# Substitutions in a minibinder directed at a TRM5/TYW2-type methyltransferase domain

The target was a SAM-dependent methyltransferase TRM5/TYW2-type domain-containing protein, possibly represented here by a single domain. Its site centred on two strands with largely hydrophobic side chains, flanked by helices and loops rich in charged residues.

Target sequence: MTLKELLKKKLTESELSLIPTSFDIVGSKEKAVAIIDIPKELEGKESLIGKALMKKHKNVKTVLKKLSPIKGVHRTRDYAVITGNKNTEVTHVENGCRFLLDPQIAYFSTRESTERMRIVEKVREGETVMIFFAGVGPFAIEIEKKAKPEKIVAIEINPSAVQYFWKNIKLNKS

Starting binder, 71 residues: MVEIEIHVLPETDEIVAIVRNARDLREAVRELRRRFADLFGDRAVRIEITRDEVIRTFRGDGRRIRFRRPR

Co-folded model of the target and the binder:
């Protein structure tokens, strides 16, 4: 059942046509955050939309509305909590690795796992790998776990992302 | 001859550079620093991961944190 189908009897046809067809869910089976871009015309319906998302996805404990594009040197996005818990820290699983992150603090894209693994698979044993814009560590940790590199050098300017990256190295120790 | 294979994930701007045909680790790291020096910015944090240890270097204040990996 889609988000539109859940809202069909609660919104007008004009309002339904504005409901986003996609949204992101980041986290685990136990705790996840949904991220949605809600157009201005639906500002009066945000709570309704958020509650429908949480009803559809029982593990979603917070719904975030996008308030800005990704911006600045730290590549962060502004959000509003429209439903649920203000604590948006989650553990996300990608390619057999676990990543502690908070979408309000550090950028992470859940949509790139397949392409990320494709690149990871090009790393051979004993190689040295450098990663720029390392974020919370998806490439570094997936490469380390899947290949046996000699050394990984990862560069990240956002200090909050670095804190998560550091924790994630420990979280994914063999 | 040292070769560097570069992969870019455009949606996230993540860049992975793989060093090939280096004689040793020192040569590999030197070539990476030479070719990507402008991306090593003064305020970036460097995390280095080997089989034996993980080192975090805070470029802004020069502080280093190290722990040894279990075998």
């Amino acid at each position: 059942m889609t988000l539109k189908e859940l809202l069909k009897k609660k919104l007008t046809e004009s309002e339904l046509s504005l409901i986003p067809t996609s949204f992101d869910i980041v986290g685990s089976k136990e705790k996840a955050v949904a991220i949605i871009d809600i157009p201005k015309e639906l500002e009066g319906k945000e709570s309704l939309i958020g509650k429908a998302l949480m009803k559809k996805h029982k593990n979603v404990k917070t719904v975030l509305k996008k308030l800005s594009p990704i911006k600045g040197v730290h590549r962060t996005r502004d959000y509003a909590v429209i439903t649920g818990n203000k604590n948006t820290e989650v553990t996300h699983v990608e390619n057999g690795c676990r990543f502690l992150l908070d979408p309000q603090i550090a950028y992470f894209s859940t949509r790139e796992s397949t392409e990320r693994m494709r690149i990871v698979e090009k790393v051979r044993e004993g190689e040295t790998v450098m990663i720029f814009f390392a974020g919370v560590g998806p490439f570094a940790i997936e490469i380390e776990k899947k290949a046996k590199p000699e050394k990984i050098v990862a560069i990240e300017i956002n200090p909050s992302a670095v804190q998560y990256f550091w924790k994630n190295i420990k979280l994914n120790k063999s | 001859m040292v070769e560097i294979e570069i992969h870019v994930l455009p949606e996230t701007d993540e860049i992975v550079a793989i060093v090939r045909n280096a004689r040793d680790l020192r040569e590999a790291v030197r070539e990476l620093r030479r070719r990507f020096a402008d991306l090593f910015g003064d305020r970036a944090v460097r995390i280095e991961i080997t089989r034996d240890e993980v080192i975090r270097t805070f470029r802004g204040d020069g502080r280093r944190i190290r722990f040894r990996r279990p075998r």

All structures and effects reported here were computed by structure prediction, and none was measured.

In the starting model, binder strand 2 paired through its backbone with target Thr128, Met130 and Phe132, and binder strand 3 with target Ile152, Ala154 and Glu156. Each step altered the parent, meaning the best design up to that point. Residues cited with numbers up to 69 belong to the binder, and those from 70 upward to the target.

Step 1. The Val16Phe + Ile18Val + Ile49Leu + Thr50Tyr variant was predicted to be far less able to bind the target. No reliable bound arrangement emerged. In the parent, Val16 lay against target Ile119 and Phe139, Ile18 against Lys122, Val123 and Glu127, Ile49 against Ile169, and Thr50 against Lys151. All four β-branched residues sat in the pairing strands, so changing their shapes may have spoiled the fit, although none could be singled out. The parent was retained.

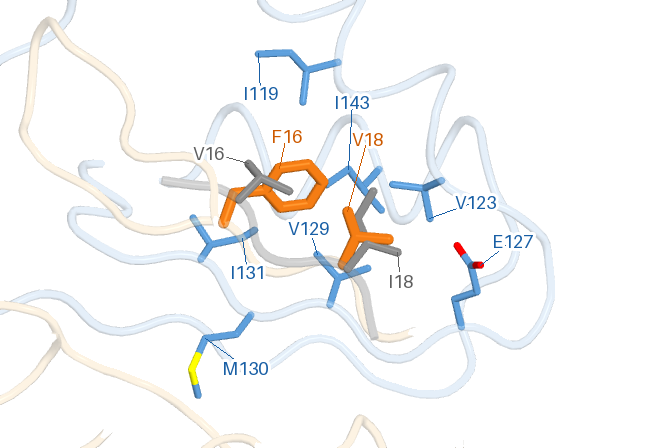
Val16Phe + Ile18Val laid onto the parent's pose near target Ile119, Val123 and Ile131, with old side chains gray, new ones orange and target residues blue. Only one of the repeated predictions is pictured each time, with dashes for its possible hydrogen bonds; the text counts only contacts that most of the models share.

Step 2. The Phe36Trp form was expected to grip the target much less tightly. Phe36, in a binder loop, had rested on target Phe132, whereas the variant could not be placed with confidence. The larger indole ring may have lacked room among this parent's side chains. The substitution was dropped.

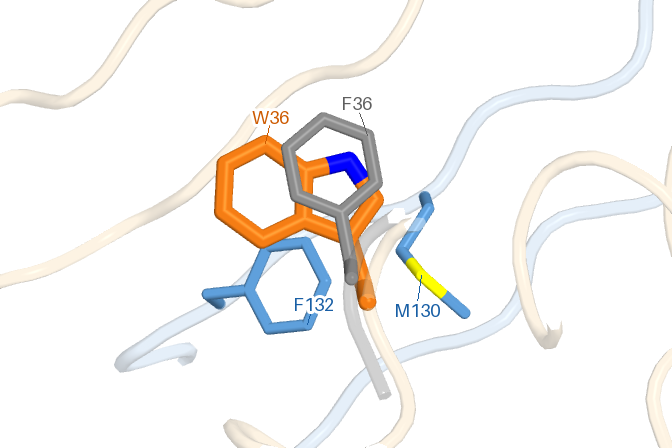
Phe36Trp laid onto the parent's pose beside target Met130 and Phe132.

Step 3. The binder was altered by Gly41Asp, and its predicted grip was thereby greatly tightened. Gly41 had no consistent target contact, and Asp41 only grazed target Ile157. Elsewhere, Leu25 moved from target Thr128 to Val153, Phe40 left Ile155, and Arg20 lost a hydrogen bond to the Lys122 backbone. These contacts did not explain the gain, which may have come from replacing a flexible glycine and steadying the loop. This variant became the parent.

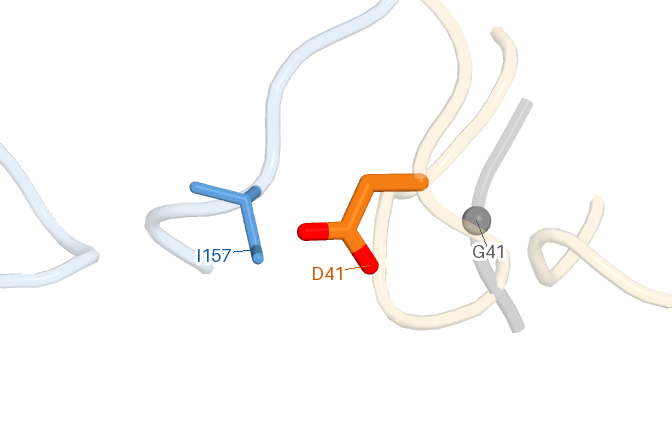
Gly41Asp beside target Ile157.

Step 4. After Glu14Asp + Ala44Glu + Arg46Glu + Ile47Lys, predicted binding was sharply reduced. The binder shifted, and positions 44, 46 and 47 lost their contacts with target Ile157, Ile155, Val162 and Phe165, along with the backbone bond from Ile47 to Ala154. Glu14 had formed a salt bridge with target Arg116, while Asp14 paired with Arg75 and lay near the like-charged Glu112. The new charges in and beside strand 3 probably suited its hydrophobic partners poorly. The parent stood.

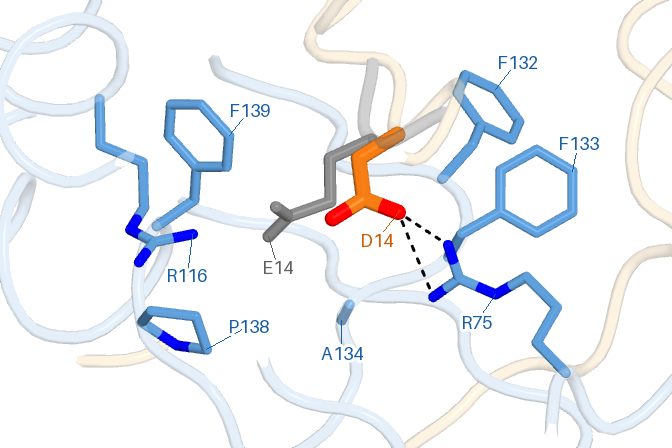
Glu14Asp among target Arg75, Arg116, Phe133 and Phe139.

Step 5. Leu9Asp + Phe40Tyr was thought to leave the binder far less able to bind. Leu9, on strand 1, had covered target Glu112, Glu115, Arg116 and Phe139. Asp9 touched only Glu112, placing two negative charges together. Tyr40 kept the loop's contact with target Phe132 but lost Met130, and the Glu14 salt bridge to Arg116 disappeared. Either charge repulsion or a hydroxyl on a hydrophobic patch could have contributed. Neither substitution was kept.

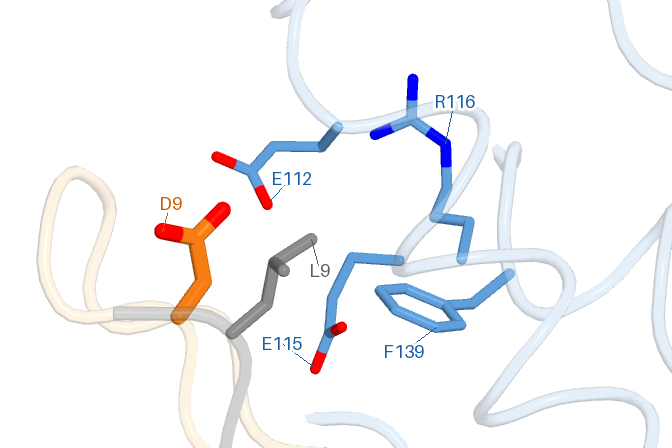
Leu9Asp with target Glu112, Glu115, Arg116 and Phe139.

Step 6. The Ile15Val + Val16Phe + Arg51Tyr + Arg69Tyr form was predicted to hold the target far less tightly. It yielded no dependable complex. In the parent, Ile15 contacted target Phe132 and Phe133, Val16 sat among Ile119, Phe139 and Ile143, Arg51 made a backbone bond with Glu150, and Arg69 had no stable partner. Val16Phe was shared with step 1, which suggested, without proving, that an aromatic ring was too large there. The parent was unchanged.

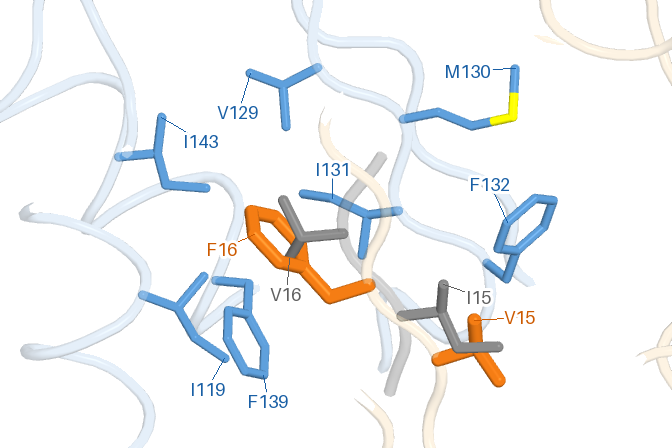
Ile15Val + Val16Phe near target Ile119, Phe132, Phe139 and Ile143.

Step 7. With Glu5Phe + Arg46Leu + Arg51Tyr + Phe67Arg, the modelled grip was greatly loosened. Tyr51 rested on target Lys148 without the earlier backbone bond to Glu150. Arg67 retained only Trp166 of the three target residues that Phe67 had touched, losing Val162 and Gln163. Phe5 found no partner, while Leu46 added Val153 to its Ile155 contact. The losses at 51 and 67 were plausible causes, and the set was discarded.

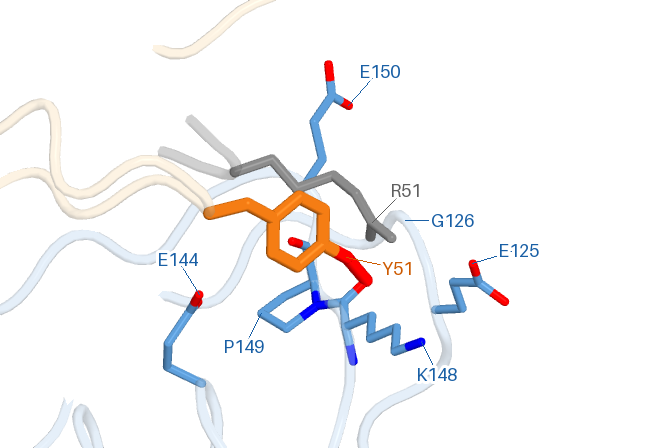
Arg51Tyr near target Lys148, Pro149 and Glu150.

Step 8. Computed binding after Leu9Met + Asp41Glu + Arg43Ala + Ile47Leu was much reduced. The binder again shifted. Leu47 touched target Ile155 in place of Val162 and Phe165 and lost the backbone bond to Ala154, while Val45 lost its bond to Glu156. Positions 41, 43 and 44 all left target Ile157, whereas Met9 kept most of the leucine's contacts. Strand 3 thus appeared to have come partly unpaired, though the responsible substitution was not isolated. The parent was retained.

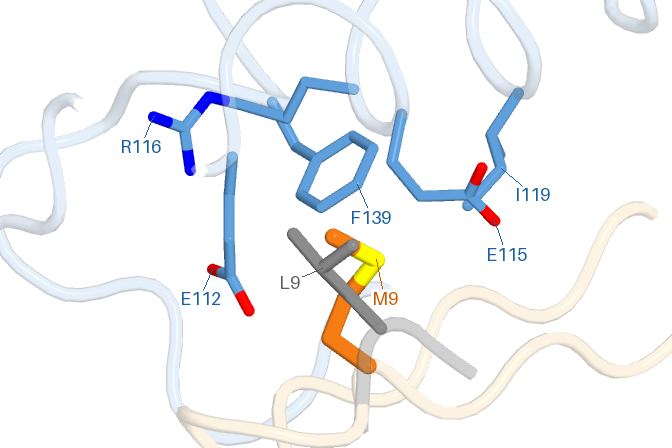
Leu9Met with target Glu112, Glu115, Arg116 and Phe139.

Step 9. The Arg46Gln + Arg59Leu variant was predicted to be better able to bind the target. Gln46, on strand 3, lay across target Val153 and Ile155, where arginine had touched only Ile155. Leu59 brushed Ile155 from a loop position that previously had no regular contact. Arg20 regained its bond to the Lys122 backbone, although Arg51 lost its bond to Glu150. Removing two positive charges beside a hydrophobic strand may have helped. Both substitutions were carried forward.

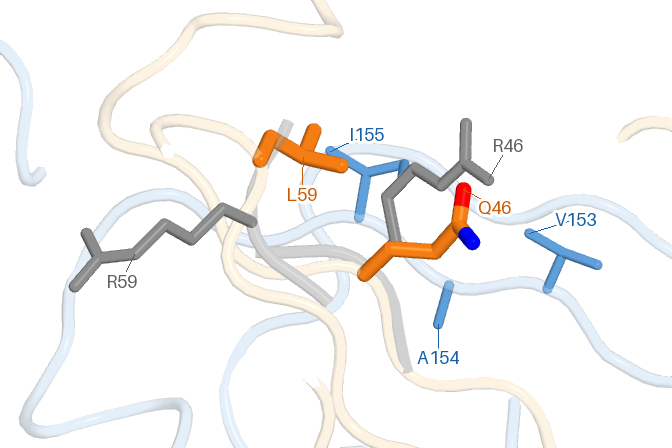
Arg46Gln + Arg59Leu beside target Val153, Ala154 and Ile155.

Step 10. The Asp13Gly + Phe40Leu form was expected to grip the target about as tightly as the parent. Gly13 gave up the salt bridge with target Arg75. Leu40 kept Ile155 but no longer reached Met130 or Phe132, and binder Arg33 came to rest on Met130. The salt bridge therefore seemed dispensable and a smaller hydrophobic residue at 40 tolerable, unless the effects offset each other. The parent was kept.

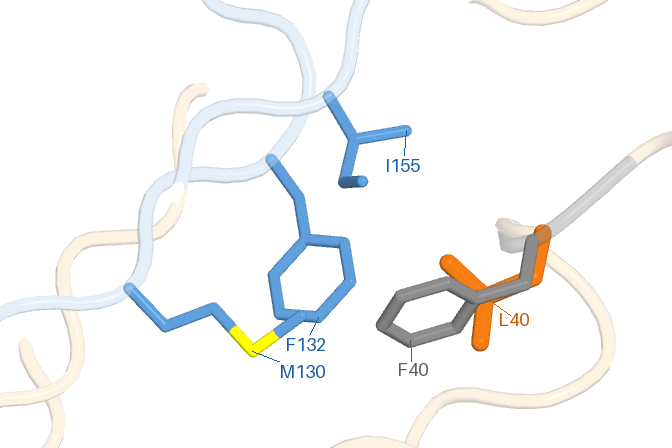
Phe40Leu with target Met130, Phe132 and Ile155.

Step 11. The binder received His7Phe + Ala17Val + Ala44Pro + Arg56Leu, and its predicted hold was severely weakened. The model offered no trustworthy placement. In the parent, His7 touched target Ile119 and Lys122, Ala17 paired with the Met130 backbone, Ala44 touched Ile157, and Arg56 lay on Trp166. Added bulk at 17 or a rigid proline just before strand 3 could have disturbed the pairing, but the cause remained unresolved. None was adopted.

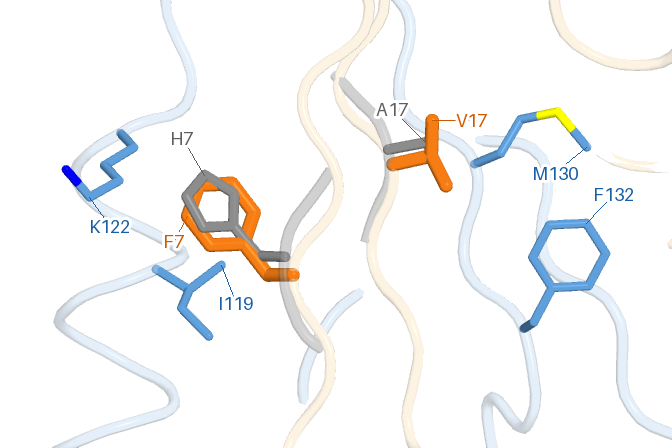
His7Phe + Ala17Val near target Ile119, Lys122, Met130 and Phe132.

Step 12. Following Leu9Gln + Leu25Pro + Leu32Ala + Phe36Trp, predicted binding was improved. Gln9 kept target Phe139 but left Glu112 and Glu115. Pro25, in helix 1, settled against Glu150 and Lys151, whereas leucine had only skimmed Thr128. Ala32 and Trp36 preserved the contacts with Met130 and Phe132, respectively. Glu5 gained a salt bridge with target Lys122, His7 gained a hydrogen bond to Arg118, and Glu11 moved away from the like-charged Glu112. Because Phe36Trp alone had fared badly in step 2, the smaller Ala32 may have made room for it, although the two backgrounds differed in other ways too. All four entered the parent.

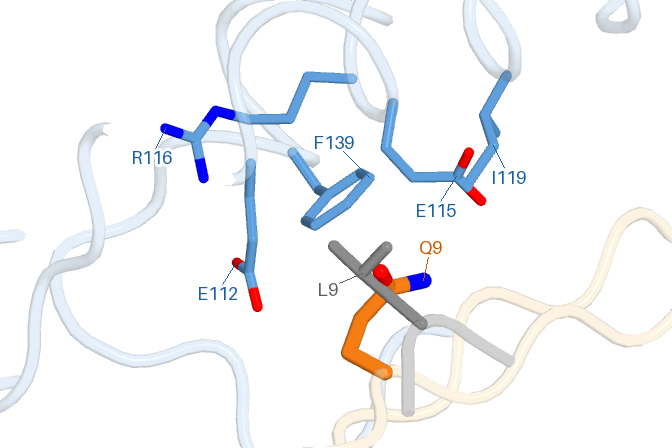
Leu9Gln near target Glu112, Glu115 and Phe139.

Step 13. The Val16Leu variant was thought to be less able to bind the target. Leu16 contacted target Ile131 and Phe139 just as valine had, so no lost contact accounted for the decline. Together with the two Val16Phe variants, the result suggested that this strand position suited a small, β-branched side chain. Valine was retained.

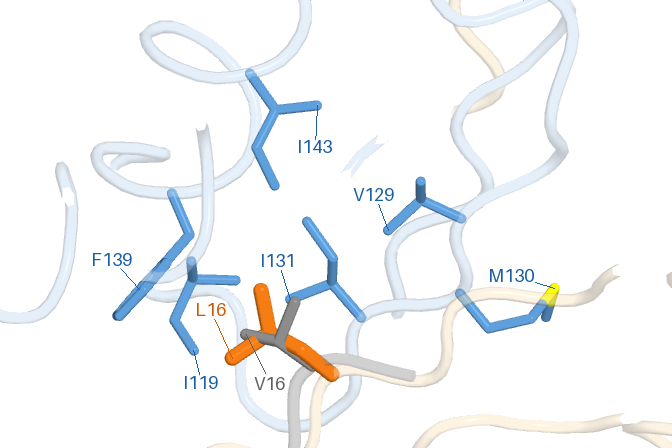
Val16Leu among target Ile119, Ile131, Phe139 and Ile143.

Step 14. The Glu14Met form was modelled as gripping the target about equally tightly. Met14 removed a negative charge near target Glu112 and stayed on Phe133 and Phe139, but lost Ile131. Gln9 gained a hydrogen bond to Glu115, while Ile18 left Glu127. The gains and losses may have balanced, and the parent stood.

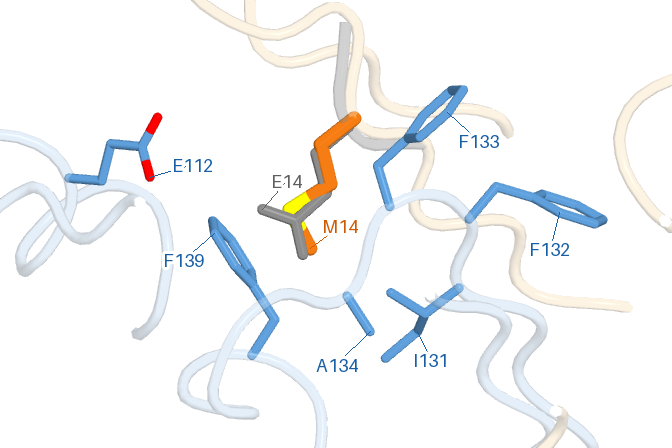
Glu14Met with target Glu112, Ile131, Phe133 and Phe139.

Step 15. The binder was altered by Thr50His, and its computed grip was thereby greatly loosened. His50, on strand 3, still lay against target Lys151. Farther away, Glu11 left Ile70 and Tyr107 and approached Glu112 again. The local contacts did not explain so large an effect. A ring may fit poorly here, consistent with the tyrosine in step 1. Threonine was kept.

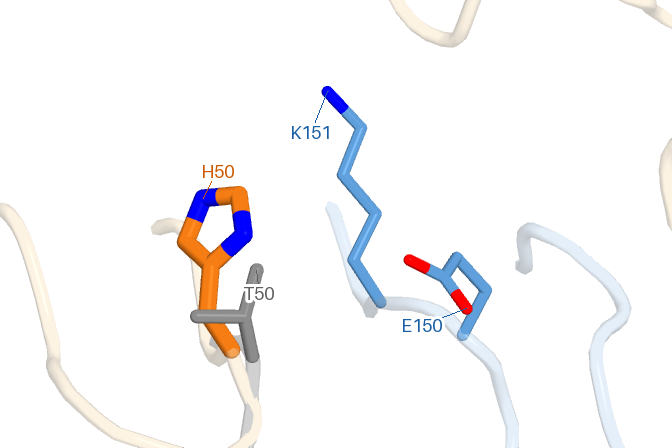
Thr50His beside target Glu150 and Lys151.

Step 16. Binding after Glu5His + Phe40Gln was predicted to be reduced. His5 lost the salt bridge with target Lys122, and Gln40 made none of the phenylalanine's contacts with Met130, Phe132 and Ile155. His7 also exchanged its hydrogen bond to Arg118 for one to Glu115. A polar amide was probably a poor match for the hydrophobic patch, but the lost charge pair could also have mattered. Neither substitution was adopted.

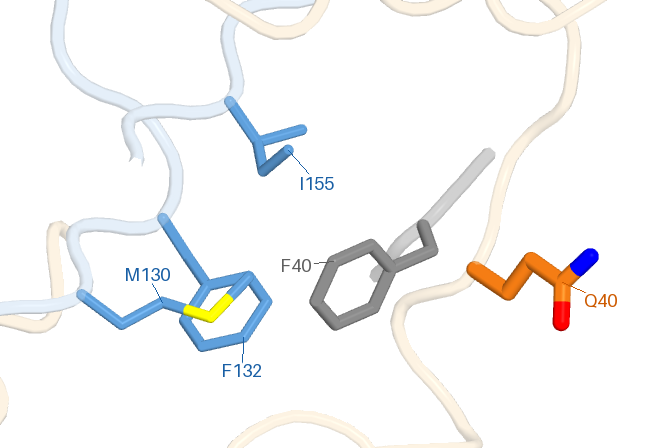
Phe40Gln with target Met130, Phe132 and Ile155.

The best design was the step 12 variant, carrying Leu9Gln + Leu25Pro + Leu32Ala + Phe36Trp + Gly41Asp + Arg46Gln + Arg59Leu. It had a confidently modelled interface and was predicted to bind far better than the starting binder.

Final sequence: MVEIEIHVQPETDEIVAIVRNARDPREAVREARRRWADLFDDRAVQIEITRDEVIRTFLGDGRRIRFRRPR

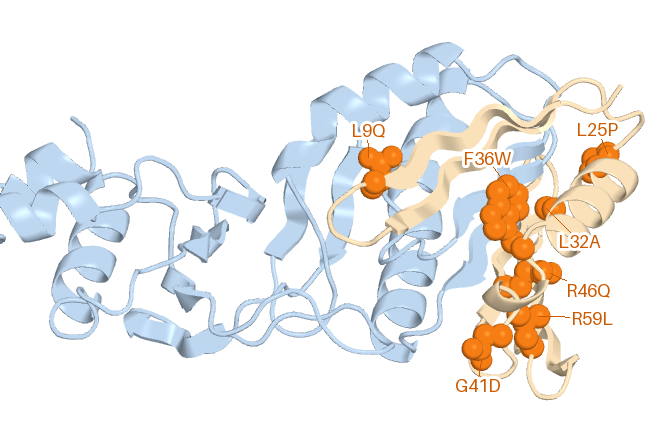
The whole final complex, with the target pale blue, the binder pale orange and side chains that differ from the start as orange spheres.

Overall, the predictions favored a binder that paired with both target strands, through binder residues 15, 17 and 19 on one side and 45, 47 and 49 on the other. They favored β-branched side chains along these strands, most clearly Val16 against target Ile131 and Phe139 and Thr50 against Lys151, and probably Ile47 against Phe165. Target Met130, Phe132 and Ile155 were best covered by hydrophobic residues, with phenylalanine or leucine at 40, and tryptophan at 36 only in the combination that included Ala32. Aspartate at 41 gave the one large gain traceable to a single substitution. Gln46 with Leu59 suited the surface at target Val153 and Ile155, and at the rim the best design paired Glu5 with Lys122, Glu11 with Arg77, Arg20 with Glu127, Glu48 with Lys151 and Arg69 with Glu144.

The predictions argued against larger side chains at 16 and rings at 50. Less certainly, since these were tested only in combination, they disfavored polar groups at 40, aspartate at 9 beside target Glu112, and new charges or other changes that pulled strand 3 away from the target.